# A minibinder against a RadC-like JAB domain

The starting design is a 66-residue minibinder that lays two helices and a strand against a RadC-like JAB domain-containing protein from Bacteroidota. All structures and effects on binding described here come from computation, and none has been measured.

Target: MTASQTASQFKVTEVELVYRNKVHPSERVRINKSEIAYQVLKSTWNENRIGLVEEFKILLLDLRNNCLGISEIASGGMTMVSVDPALIYATALKAKANKIILAHNHPTAHLDPSEADIDLTNKLAQGGEILGLKVVEHIILSSHGYYSMADHGWIP

Starting binder: MKKKYKAVVLEDGRIVFQSDENGIGVLTKEETDILFKVQAALSPKPLTREDFAERFLRVLRQSLEN

Predicted structure:
Amino acid sequence: MTASQTASQFKVTEVELVYRNKVHPSERVRINKSEIAYQVLKSTWNENRIGLVEEFKILLLDLRNNCLGISEIASGGMTMVSVDPALIYATALKAKANKIILAHNHPTAHLDPSEADIDLTNKLAQGGEILGLKVVEHIILSSHGYYSMADHGWIP
Amino acid sequence: MKKKYKAVVLEDGRIVFQSDENGIGVLTKEETDILFKVQAALSPKPLTREDFAERFLRVLRQSLEN
């Protein structure tokens, strides 16, 4: 910040406080495979809750698939009411992401996507195209494994 | 002090979400307008502006605390 720019002083303060990326650049993981996405999600998921409560998170990626961060969006339900698109897109825009990986857990061992999971994924991908935020994957995980919606042809 | 955040409208139409000592996030007017238009198209029960602000502040706090 230069001392001679009074108007930019206010704007510089805003930029410094807008978003803080918690993943250090030297520690960023390139997520170009579903297994890598699962490993990142599993390593950061609360093991005491993964079998009890549905949680919805997103991984934020740049154009080269480097992971910029992970964010918890919702707990309890997989609907457009509980998983609000404005929260997802605002988070992605402020993180300067280009791509989004959706993720949620199934507390049971059944990992196949529900109709609600498919509908949510389709709608979020649709809105993301309008905003330049490509939804590239949806990982459904449990304590012992995962299902990649992208690998099974569900991502539009 | 009992409020966790406040909204400050800047001259250029941006909205700043601040705590008392540390700012947390900024949404421009353009970002807010397009986000709520997309939300209304996708969600059968879109969040109000206040509900969105509270939830988004929580998301931003996660990134600051972790």

The site centres on the target helix running from P85 to K94. The binder's first helix meets it with L35, V38, Q39 and L42, while F52 and F56 of the second cover target A86, L87, A90 and T91. Polar contacts bracket this largely hydrophobic patch: binder Q39 hydrogen-bonds to target D84, and binder E31 forms a salt bridge with target K94. Each design is made from, and compared with, the best so far, which I call the reference.

## The first helix and the loop after it

The first design, Q39L, ranks worse than the start. Besides its hydrogen bond, the glutamine rests against target D84, P85 and A86, and with leucine the binder cannot be placed reliably. Leucine has similar bulk but no polar group, so it probably leaves the aspartate covered and without a partner.

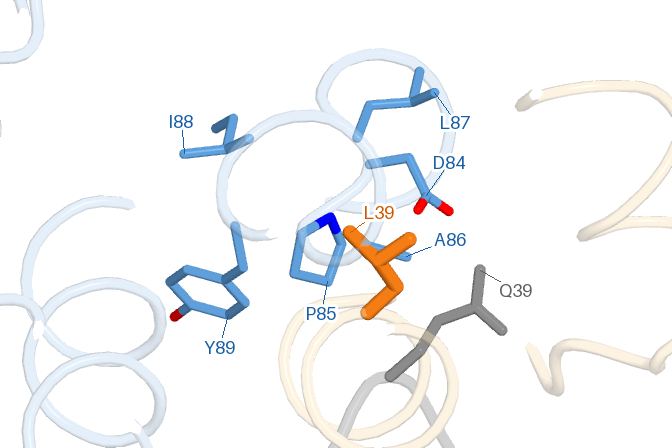
Q39L laid onto the earlier pose near target D84, P85 and A86, with the old side chain gray, the new one orange and target residues blue. The close-ups each come from a single predicted structure, whose polar contacts are dashed; the description keeps to bonds found in a majority of the models.

Together, I24L, P44F and E65D rank better, and this design becomes the reference. In the binder's loop, P44 only grazes target M80, whereas phenylalanine reaches M80, P85, L120 and K123. Position 24, on the third strand, stays marginal, and 65, on the second helix, has no lasting contact. Elsewhere, binder Q39 gains a hydrogen bond to the target A86 backbone, and binder R55 a salt bridge to target D84. The ring covering a hydrophobic patch is the likeliest explanation, though its effect is not isolated.

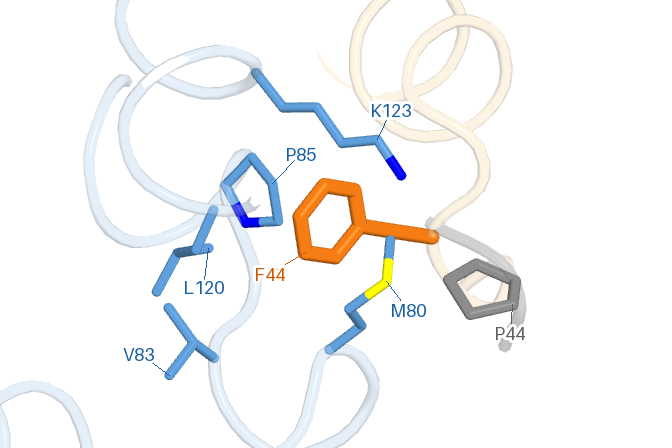
P44F, with the old binder laid onto the new pose, beside target M80, P85, L120 and K123.

L42I alone also ranks better and is carried forward. At this first-helix position, the reference's leucine touches only target K123, while isoleucine lies against P85, K123 and Q126. Binder V38 also regains a contact with target Y89 lost in the previous step. Since the side chains are isomers, the gain presumably comes from shape, with branching nearer the backbone suiting this surface.

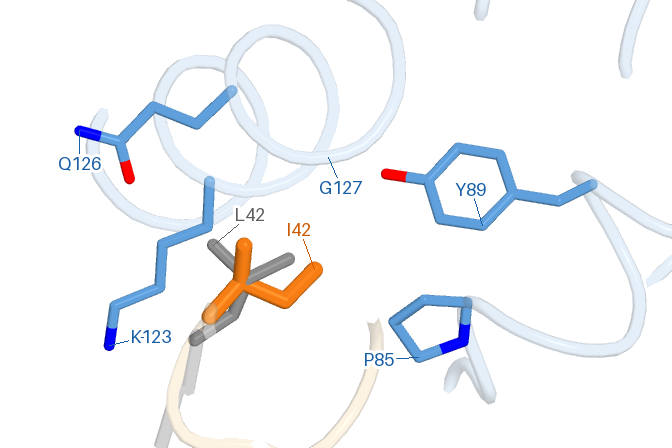
L42I among target P85, K123 and Q126.

Pairing F44P with S63R gives a design that ranks far worse. Proline gives up target P85 and L120 and only brushes K123, and binder Q39 loses its bond to the target A86 backbone. On the second helix, R63 stays against target Y19 and hydrogen-bonds to the R20 backbone. I suspect the missing ring, although the arginine may contribute.

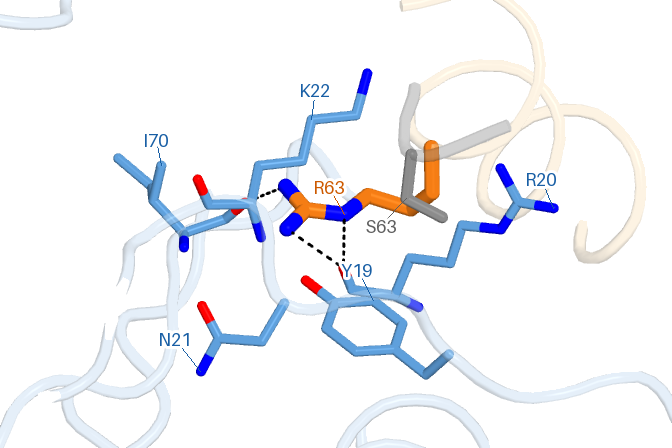
S63R beside target Y19 and R20.

## The second helix and the strands

F52Y ranks far worse. In the reference, this second-helix phenylalanine sits on target A86, L87 and A90; the tyrosine variant has no dependable pose. Those target side chains offer a hydroxyl no partner, and there may be no room for it either.

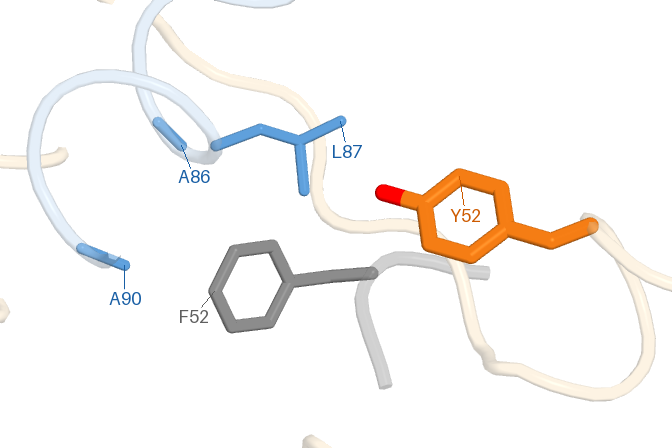
F52Y laid onto the earlier pose, over target A86, L87 and A90.

The design carrying L10M, F17Q and F44L also ranks far worse. Before the change, binder L10 on the first strand touches target F10, binder F17 on the second touches target L17, and binder F44 covers target P85, L120 and K123. Afterwards the placement is uncertain. Losing both aromatic rings plausibly costs hydrophobic packing, but the substitutions cannot be separated.

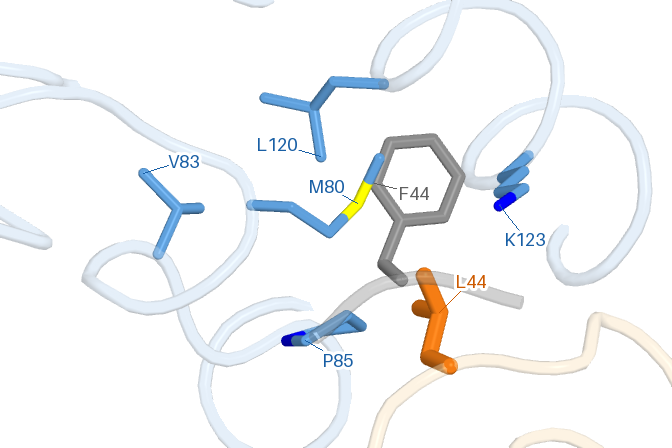
F44L near target P85, L120 and K123.

On its own, L10F ranks worse. Either side chain lies against target F10, and binder Q39 even recovers a hydrogen bond to target D84 that the current reference lacks. The contacts do not explain the drop.

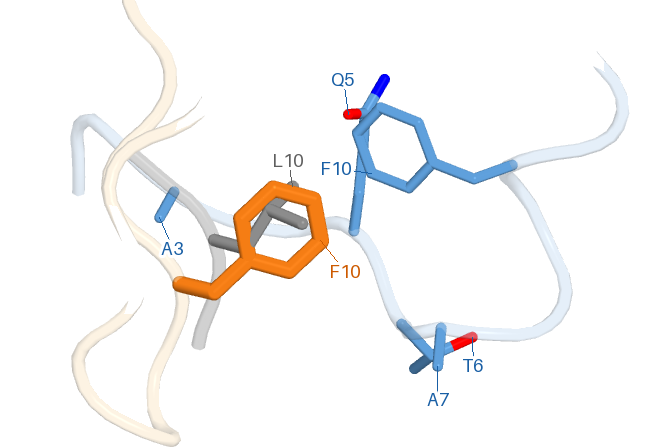
Binder L10F beside target T6, A7 and F10.

With N22R and Q62R the design ranks better, and both enter the reference. Position 22, on the third strand, makes no persistent contact either way. On the second helix, R62 still leans on target E72, but its hydrogen bond goes to the backbone of I73, where glutamine's went to that of E72. Binder V59 now meets target I73 and L87, and binder Q39 bonds to target D84. The longer side chain may help seat this helix, though an effect of R22, perhaps through charge, remains possible.

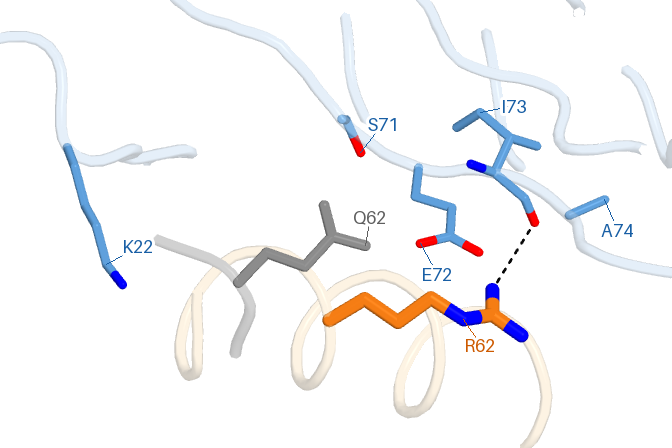
Q62R against the target strand from S71 to A74.

## The flanks of the central patch

Combining L24Q, I42L and R62Q ranks far worse and leaves no trustworthy pose. In the reference, binder L24 skims target E14, V15 and E16, binder I42 fits against target P85, K123 and Q126, and binder R62 holds target E72 and I73. Undoing the favorable isoleucine probably accounts for some of the loss, but the other two substitutions may add to it.

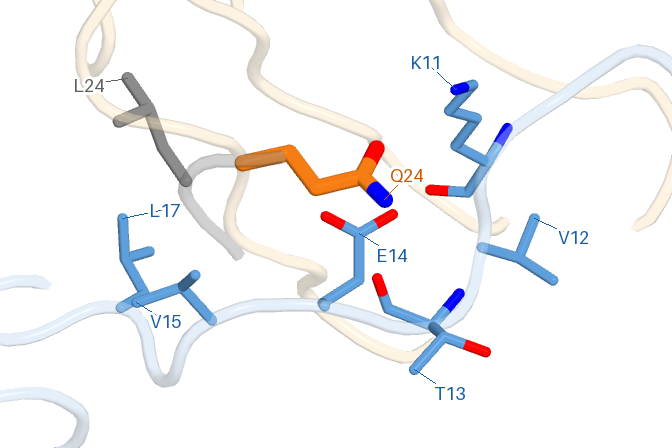
L24Q laid onto the earlier pose, near target E14, V15 and L17.

L24T, F44P and R62K together likewise rank far worse, with the binder's position unresolved. Threonine makes a marginal strand position more polar, proline removes the ring from target P85, L120 and K123, and lysine keeps the charge near target E72 without arginine's broad hydrogen-bonding group. The result agrees with the earlier F44P design without proving the cause.

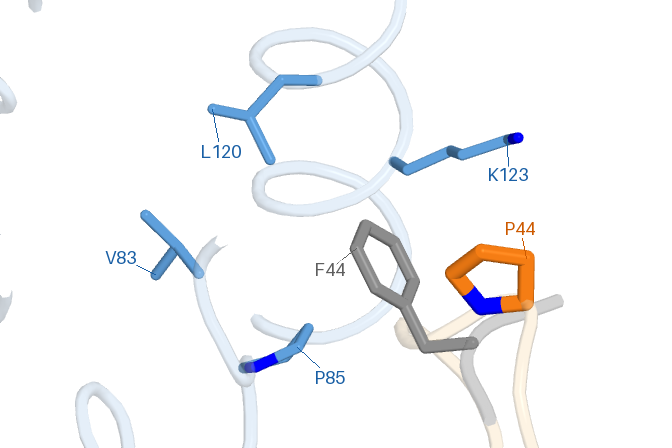
F44P laid onto the earlier pose, facing target P85, L120 and K123.

## The middle of the first helix and the sheet

The G25V and Q39V design ranks far worse, and no clear docking emerges. Binder G25, on the third strand, lightly touches target E14 and V15, so a side chain there could crowd the interface or strain the fold. At 39, valine cannot reproduce glutamine's hydrogen bonds to target D84 and the A86 backbone. Either could be responsible.

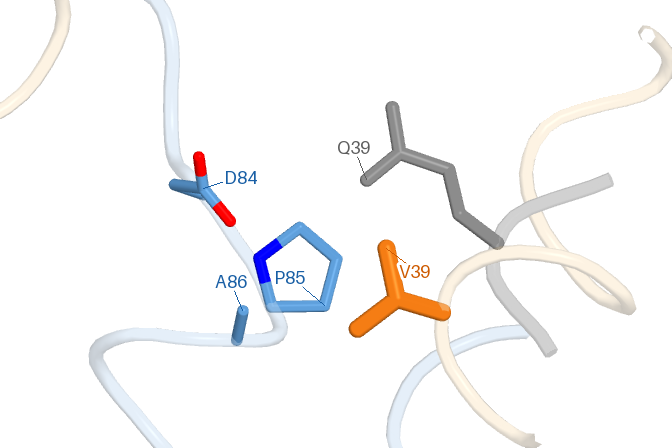
Q39V beside target D84, P85 and A86.

A design with L27F, V38A and A53V ranks far worse too. On the third strand, F27 keeps target K94 and adds A90, while position 53 on the second helix stays out of steady contact. A38 retains valine's target neighbours, Y89, G127, I130 and L131, but the binder shifts: its Q39 loses the bond to target D84, and its F44 leaves target P85 and L120. Redistributing bulk may tilt the binder off these contacts, and new packing by binder F17, I34 and L35 apparently does not compensate.

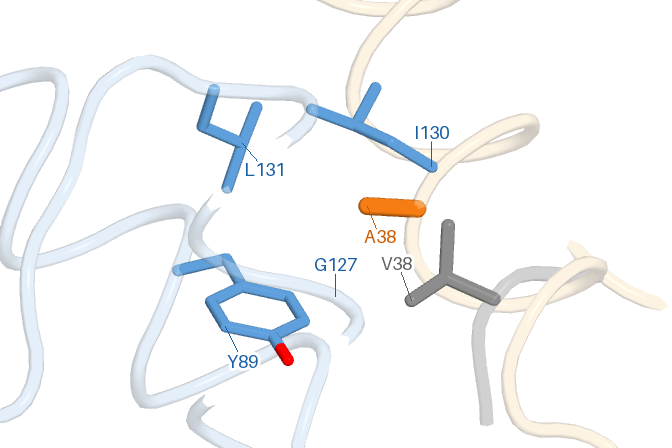
V38A among target Y89, G127, I130 and L131.

Q39K with S63N ranks far worse. Lysine forms a salt bridge with target D84 but lacks glutamine's bond to the A86 backbone, and binder L47 comes away from D84. N63 preserves serine's hydrogen bond to target S71 and adds one to the E72 backbone. These contacts look reasonable and do not clearly explain the size of the loss. My reading is that a neutral amide, able both to donate and accept hydrogen bonds, suits the start of the target helix better than a positive charge, though N63 cannot be cleared.

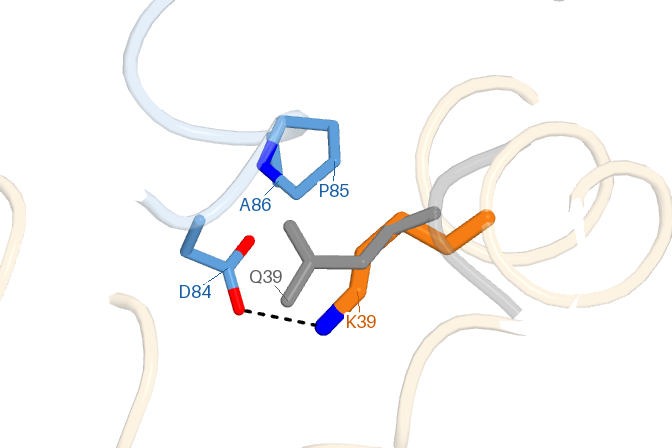
Q39K next to target D84, P85 and A86.

Taken together, G25V, K37R and V38A rank far worse, and the complex is poorly defined. Binder K37, on the first helix, has no stable target partner, and arginine conserves its charge. Suspicion therefore falls more on the added bulk at 25, or on the smaller side chain facing target Y89, G127, I130 and L131.

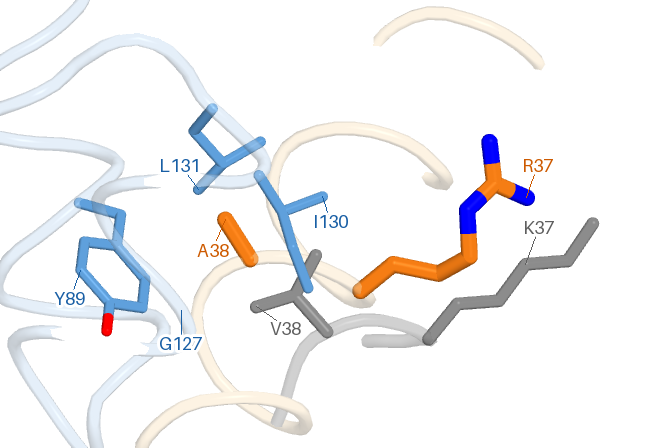
V38A and K37R laid onto the earlier pose, with target Y89, G127, I130 and L131.

E21Y plus Q39L ranks far worse, again without a reliable placement. Binder E21 is a loop residue with no sustained target contact, while leucine at 39 removes the amide that bonds to target D84 and A86. Q39L already ranks worse alone in the starting design, so it probably contributes here; the tyrosine's share is unknown.

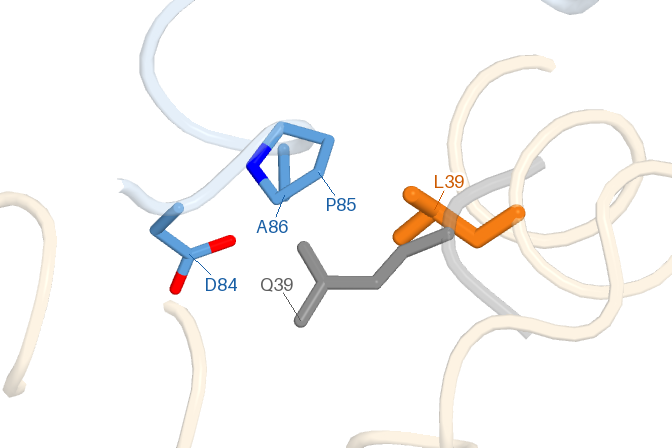
Q39L facing target D84, P85 and A86.

The single substitution F17Y ranks far worse. In the current reference, this second-strand phenylalanine has no consistent target contact. Tyrosine reaches target E14 and V15, and the binder moves. The new contact may draw it out of a better seat, or the hydroxyl may disturb its own packing.

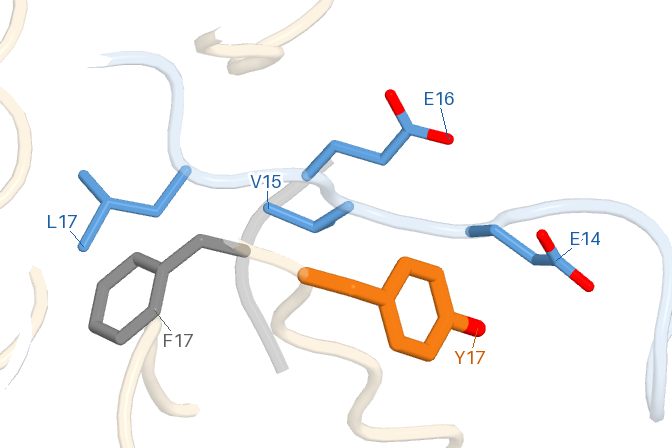
F17Y, with the old binder laid onto the new pose, near target E14, V15, E16 and L17.

V9L, G25V and K37R yield a design that ranks far worse and has no convincing pose. Neither binder V9, on the first strand, nor K37 steadily engages the target, and G25 only skims target E14 and V15. Every design containing G25V ranks far worse, which suggests that glycine matters, although it is never changed alone.

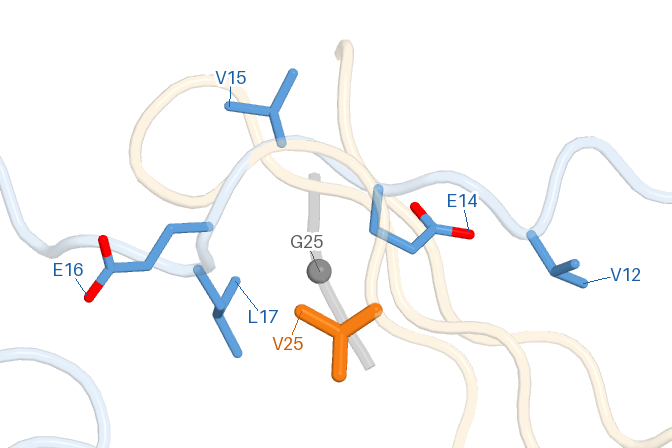
G25V laid onto the earlier pose, beside target E14 and V15.

## The whole interface

The best design is the reference established by N22R and Q62R, which also carries I24L, L42I, P44F and E65D. It ranks far better than the start, and its interface is predicted with confidence.

Final binder: MKKKYKAVVLEDGRIVFQSDERGLGVLTKEETDILFKVQAAISFKPLTREDFAERFLRVLRRSLDN

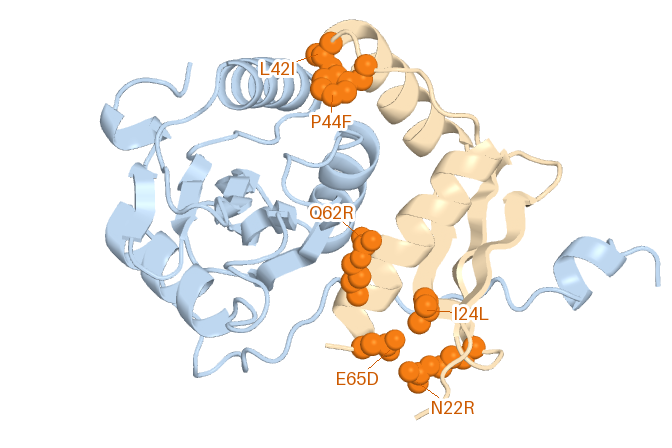
The final complex, with the target pale blue, the binder pale orange and side chains that differ from the start as orange spheres.

The predictions favor a binder that covers the target's P85 to K94 helix with closely fitting hydrophobic side chains. That means phenylalanine rather than tyrosine at binder 52 and isoleucine rather than leucine at 42, supported by L35, V38 and F56. At the start of that helix they favor glutamine at binder 39, bridging target D84 and the A86 backbone. The salt bridges from binder R55 to target D84 and from binder E31 to target K94 complete the modelled centre, though neither is tested by substitution.

On the flanks, where the evidence comes from combined substitutions, the predictions favor phenylalanine at binder 44 against target P85, L120 and K123, and arginine at binder 62 along target E72 and I73. They disfavor aliphatic residues or lysine at binder 39, tyrosine at 17 and phenylalanine at 10, and less certainly valine at 25 and alanine at 38. They also argue against gaining peripheral contacts at the price of shifting the binder on the central helix.